# Minibinder substitutions against ribosomal protein uS8

The target is small ribosomal subunit protein uS8 from the Parcubacteria group.

Target sequence: MTDPIADMLTRIKNAYAVKKETVSVPYSKFKYALAQVLGKEGFVMEVERKGRGVKRTIAIKLNYVEGEPAVTNFKRISKPGQRTYSGYSEISKHRRGRGMAILSTPQGLLTDKEARKNKIGGEILCEIW

Starting binder, the first reference: GPDEESERIMMALLLMAAIAVVNEDPGNERLRELLAELWQLFRDGDARSFDRVISEFSDEYDQ

Backbone model:
């Protein structure tokens, strides 16, 4: 059963497929948090809240690199029998500085940027670029 | 297939958003419990359960 949050990501994916410049989705607090993560990580260009009350929307400007969508790949790095550990200073080498990774650390689940900020290494669970 | 990879990407992005939310409000025990559940479901590849729990996370956060 697909919820409205997954619908937002599907709309973004479909907009990229037809090379739209922007996409607009109904506002919710969590959708806005998700959009901000996408913007911070470069998966979209700009994120703005627009309107007031129940008619609020999130306007999202898509990010193209040399005519291609910024988000192209997912890779699961760690799995049973093939675990990958990385020190915090070496995390970005997996992606040439693009995209993001999720790490399992002694302090819990962290993004690669948070792991670097906190100077904590961990098991790289997946990468998105 | 492409749909399965797309689904995994969407689950990963949702998980990243949940992590960011919890990091900004670390005192909310319910959100931390839901994040732990989301992580386990992501590792298991249980997309249906993940969708249910992400909706629960969103409802809790949107209150």

All structures and binding outcomes here are computed predictions, not measurements.

## Leu15→Val/Phe57→Asn

Binder Leu15, in helix 1, has no steady target contact, while Phe57, in helix 3, rests against target Phe30. Following these substitutions, the target is predicted to be bound far worse than by the reference, which stays. No reliable pose emerges. Losing an aromatic contact is a plausible cause, but valine also suits helices less well than leucine.

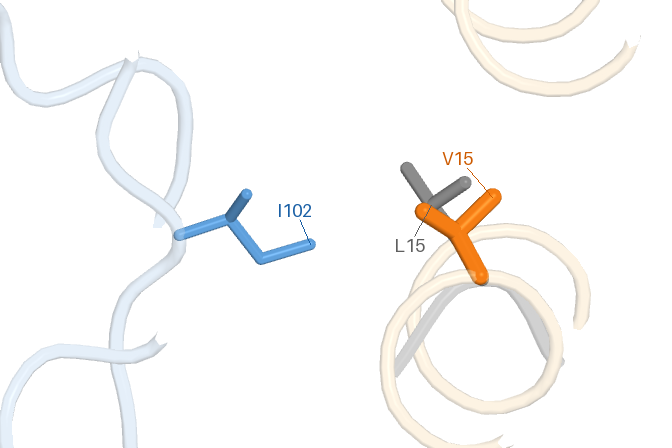
Leu15→Val laid onto the reference pose near target Ile102, with the old side chain gray, the new one orange and target residues blue. Only one of the repeated predictions is pictured each time, with dashes for its possible hydrogen bonds; some don't hold up in repeat predictions, and the text doesn't count them.

## Tyr61→His

Binder Tyr61, in helix 3, lies against target Lys29 and Phe30 and makes a backbone hydrogen bond with Lys29. Introducing histidine lowers predicted binding, so the reference stands. His61 keeps both Lys29 interactions but loses Phe30, which its smaller, more polar ring probably cannot cover.

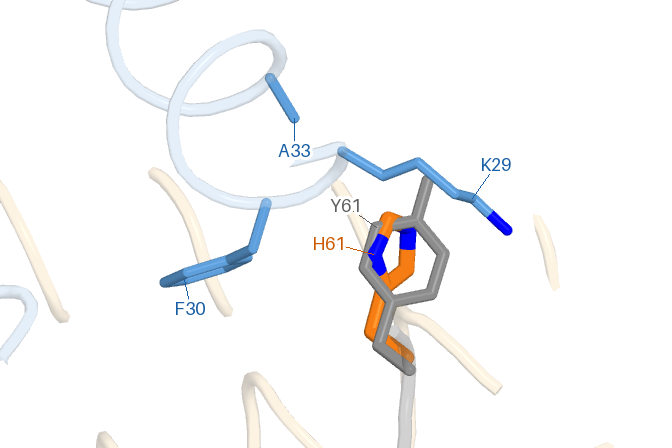
Tyr61→His with target Lys29, Phe30 and Ala33.

## Asp51→Asn/Asp62→Leu

In binder helix 3, Asp51 sits near the like charge of target Asp3, and Asp62 hydrogen-bonds to the backbone of target Lys29 and Phe30. Set against the reference, this mutant is far inferior in predicted binding and is dropped. The model cannot place it confidently. Leucine's side chain cannot accept those hydrogen bonds, a likely cost, though neither substitution is tested alone.

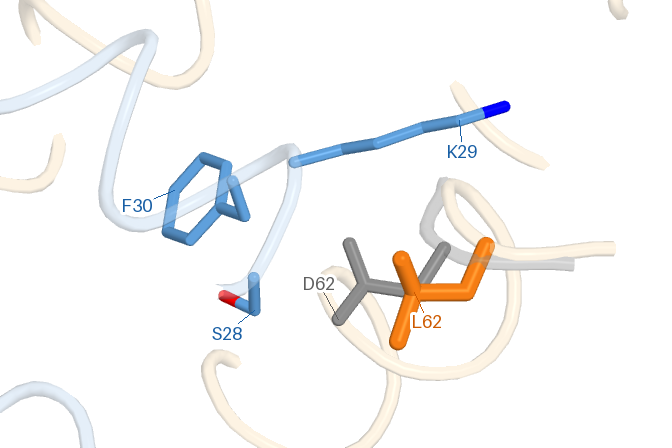
Asp62→Leu with target Ser28, Lys29 and Phe30.

## Asp51→Ser

Here only binder Asp51, the acid facing target Asp3, changes. Serine has no appreciable effect on predicted binding and is not adopted. Ser51 hydrogen-bonds to Asp3, and binder Arg43 no longer lies close to target Arg83. Apparently, relieving these repulsions is worth little in this design.

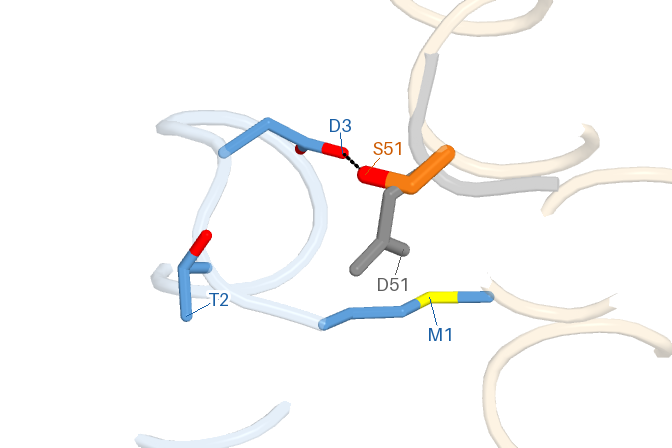
Asp51→Ser with target Met1, Thr2 and Asp3.

## Ser6→Ala/Phe57→Tyr

Binder Ser6, in helix 1, hydrogen-bonds to target Lys13, and Phe57 contacts target Phe30. Predicted binding under this pair is impaired, and the reference is retained. Ala6 has no steady partner, while Tyr57 still meets Phe30. Either the lost hydrogen bond or a poorly accommodated hydroxyl could be responsible.

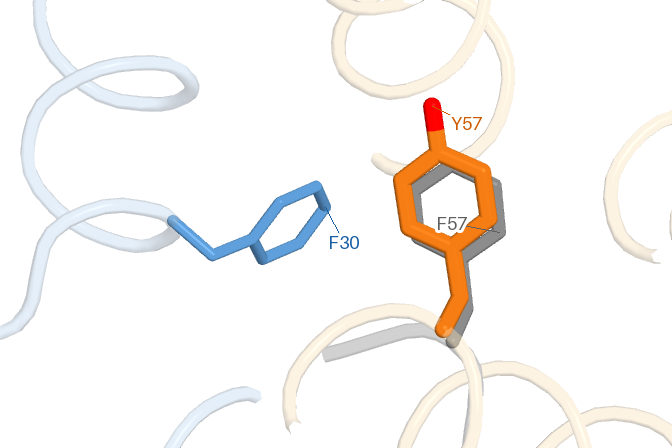
Phe57→Tyr with target Phe30.

## Glu5→Leu

Binder Glu5, in helix 1, leans on target Phe74. Leucine leaves predicted binding about where it was and is not carried forward. Leu5 only grazes Phe74, although binder Ile19 gains contact with target Ile102. Position 5 seems too peripheral to reward a hydrophobic side chain.

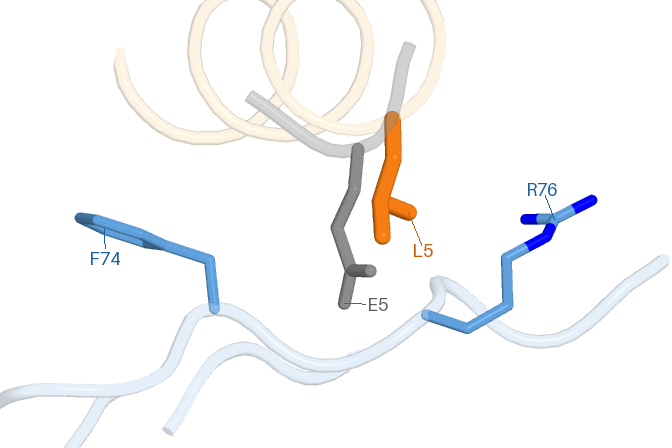
Glu5→Leu with target Phe74 and Arg76.

## Phe42→Glu/Arg43→Glu

In binder helix 2, Phe42 touches target Cys126, and Arg43 sits near the positive charge of target Arg83. With two glutamates, the target is expected to be bound worse than by the reference, which is kept. Glu42 forms a salt bridge with target Arg76, and Glu43 rests against the same residue. Charge pairing probably fails to repay the lost hydrophobic contact.

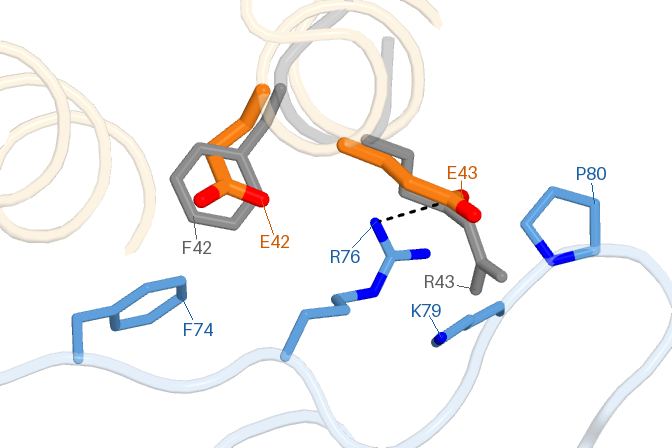
Phe42→Glu/Arg43→Glu with target Phe74, Arg76, Lys79 and Pro80, the old binder laid onto the new pose.

## Met16→Gln/Arg43→Phe

Binder Met16, in helix 1, nestles among target Val37, Met100, Ile102 and Thr111, while Arg43 faces target Arg83. Introducing this pair lowers predicted binding, leaving the reference unchanged. Gln16 hydrogen-bonds to target Glu41 but loses Ile102, and Phe43 makes a backbone hydrogen bond with target Arg76. An amide in a largely nonpolar patch is the likelier liability, though the two effects are not separated.

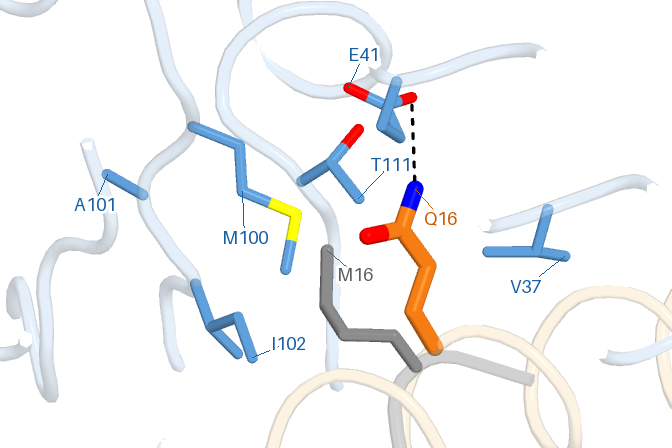
Met16→Gln with target Val37, Glu41, Met100, Ala101, Ile102 and Thr111.

## Leu13→Lys

Binder Leu13, in helix 1, fits against target Leu9, Leu38 and Phe43. The lysine mutant proves far inferior to the reference in predicted binding and is discarded. It has no dependable pose, most likely because burying a charge among these hydrophobic residues is too costly.

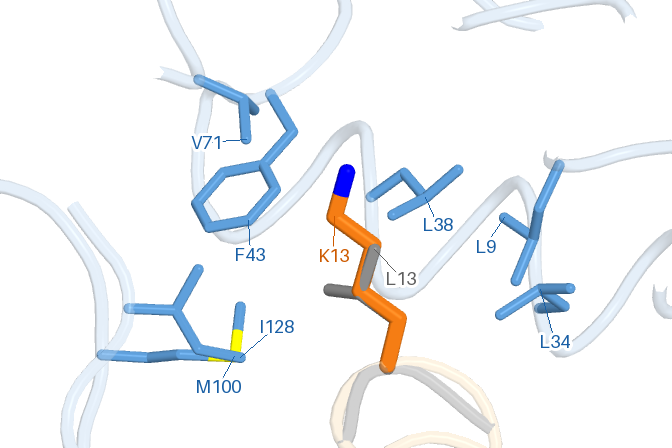
Leu13→Lys laid onto the reference pose, with target Leu9, Leu34, Leu38 and Phe43 among its surroundings.

## Arg8→Met/Arg43→Tyr

Binder Arg8, in helix 1, touches target Phe74 near target Arg76, and binder Arg43 lies near target Arg83. Together, these substitutions improve predicted binding, and the mutant becomes the reference. Met8 keeps the Phe74 contact without the charge, and Tyr43 hydrogen-bonds to Arg83. Binder Ile9 gains target Asn73, while the Ser6 bond to target Lys13 disappears. Neutral side chains plausibly suit this basic surface better, but neither substitution can be credited alone.

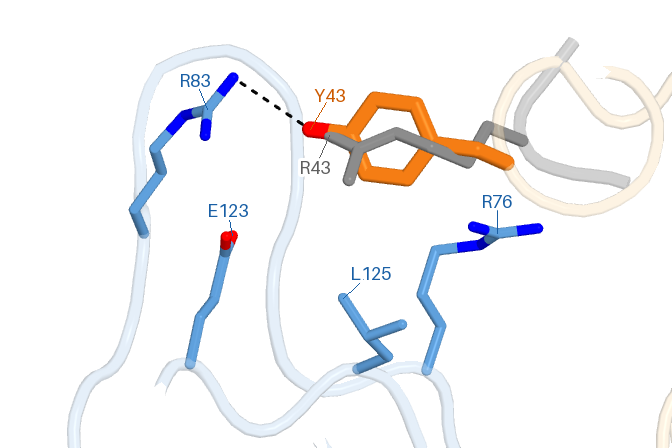
Arg43→Tyr with target Arg76, Arg83, Glu123 and Leu125.

## Ile19→Gln

Binder Ile19, in helix 1, contacts target Leu109. Predicted binding with glutamine is greatly improved, making this the new reference. Gln19 keeps that contact, adds target Gly108 and hydrogen-bonds to the Leu109 backbone. Binder Ile9 and Met10 also gain contact with target Phe43, and Ile9 with target Val71. The amide probably satisfies an exposed backbone group and helps seat the whole helix.

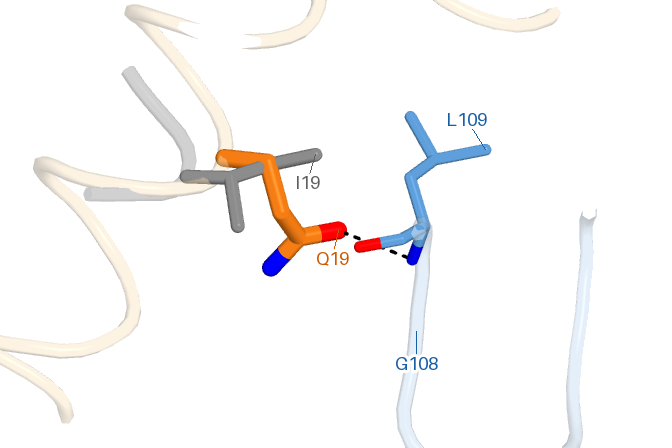
Ile19→Gln with target Gly108 and Leu109.

## Met8→Leu/Asp62→Phe

Binder Met8 rests on target Phe74, and Asp62 now hydrogen-bonds to target Ser28 as well as the Lys29 and Phe30 backbone. This pair pushes predicted binding sharply downward and is rejected. No trustworthy pose remains. Both mutants with a nonpolar residue at 62 fare this way, which implicates the aspartate's hydrogen bonds, although each carries a second substitution.

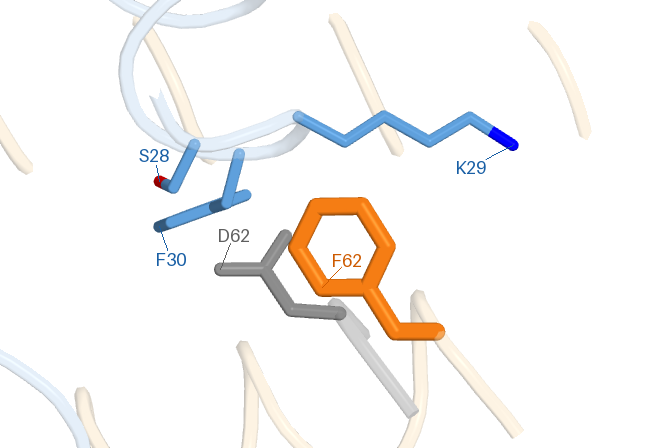
Asp62→Phe with target Ser28, Lys29 and Phe30.

## Leu13→Lys/Gly45→Asn

Binder Leu13 now contacts target Leu38, Glu41 and Phe43, while Gly45, in a binder loop, brushes target Arg76. Following these substitutions, the target is predicted to be bound far worse than by the reference, which stays. The pose is again uncertain. Lys13 alone did comparable damage earlier, so little can be inferred about Asn45.

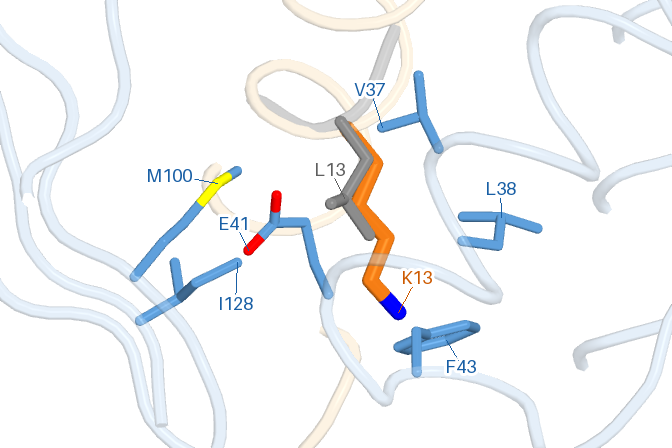
Leu13→Lys laid onto the reference pose, with target Leu38, Glu41 and Phe43 among its surroundings.

## Phe57→Trp

Binder Phe57 still sits against target Phe30. Introducing tryptophan greatly lowers predicted binding, and the reference holds. Trp57 keeps the contact, but binder Leu14 loses target Phe30, and binder Ile9 and Met10 lose target Phe43. The larger ring may displace helix 1. With the asparagine and tyrosine mutants, this suggests a site closely fitted to phenylalanine.

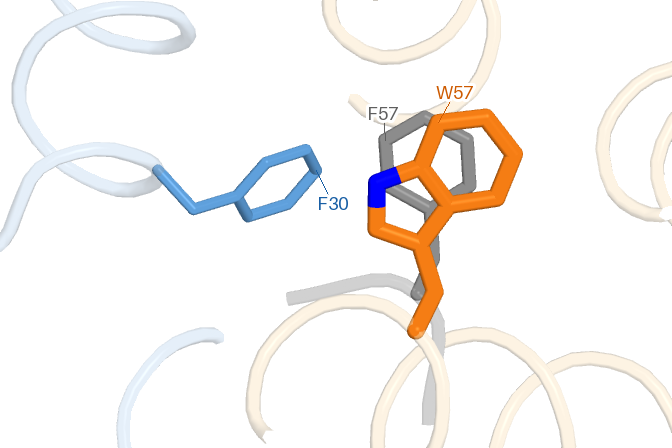
Phe57→Trp with target Phe30.

## Tyr43→Phe/Asp51→Ser

Binder Tyr43 lies along target Ser78, Lys79, Pro80, Arg83, Glu123 and Leu125, hydrogen-bonding to Arg83 and Glu123 and making a backbone bond with Arg76. Binder Asp51 only skims target Asp3. The mutant is superior in predicted binding and becomes the reference.

Phe43 gives up Glu123 and the hydroxyl's bonds but keeps the rest, binder Phe42 gains target Leu125, and Ser51 remains marginal. The ring's fit may matter more than the hydroxyl, which would also point to Gln16 as the trouble in the earlier Phe43 mutant. Ser51 was neutral before, but in another background, so the credit remains uncertain.

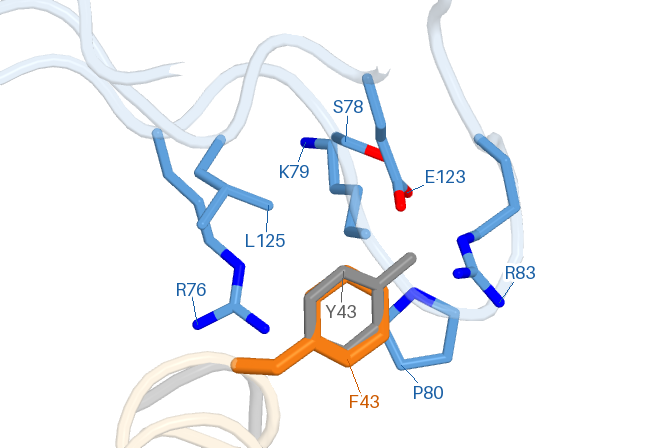
Tyr43→Phe with target Arg76, Ser78, Lys79, Pro80, Arg83, Glu123 and Leu125.

## Glu5→Tyr/Leu14→Ile

In binder helix 1, Glu5 now lightly touches target Thr72 and Phe74, while Leu14 contacts target Ile5, Phe30 and Leu34. These substitutions impair predicted binding and are not kept. Tyr5 only grazes Phe74, and Ile14 keeps Leu34 but trades Ile5 and Phe30 for target Leu9. Binder Phe43 also loses target Leu125. Since position 5 tolerated leucine, isoleucine's different branching at 14 is the likelier, though unproven, cause.

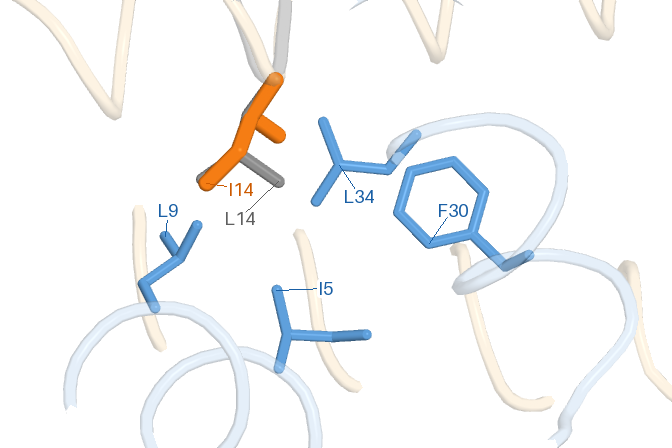
Leu14→Ile with target Ile5, Leu9, Phe30 and Leu34.

## What the target wants

The best design carries Arg8→Met/Ile19→Gln/Arg43→Phe/Asp51→Ser and is predicted to bind far better than the start, with a confidently modelled interface.

Final sequence: GPDEESEMIMMALLLMAAQAVVNEDPGNERLRELLAELWQLFFDGDARSFSRVISEFSDEYDQ

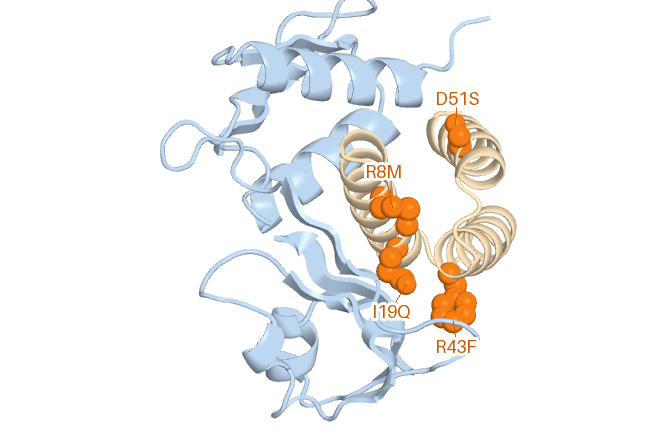
The final complex, with the target pale blue, the binder pale orange and side chains that differ from the start as orange spheres.

The predictions favor a hydrophobic face on binder helix 1: Leu13 against target Leu38 and Phe43, Leu14 against Ile5, Phe30 and Leu34, and Met16 against Ile102 and Leu109. Binder Ile9 and Trp39 also contribute broad contacts but remain untested. Aromatic rings are favored at binder 57 and 61, around target Phe30, and at 42 and 43, by target Leu125. Neutral residues at binder 8 and 43 appear to suit target Arg76 and Arg83.

Polar side chains are favored where they meet target backbone: binder Gln19 at Leu109, the clearest single gain, and probably Asp62 at Lys29 and Phe30. Binder positions 5 and 51 look tolerant. The predictions argue against a charge at binder 13, a larger ring at 57 and histidine at 61. Less directly, they disfavor acids at 42 and 43, glutamine at 16, isoleucine at 14 and nonpolar residues at 62.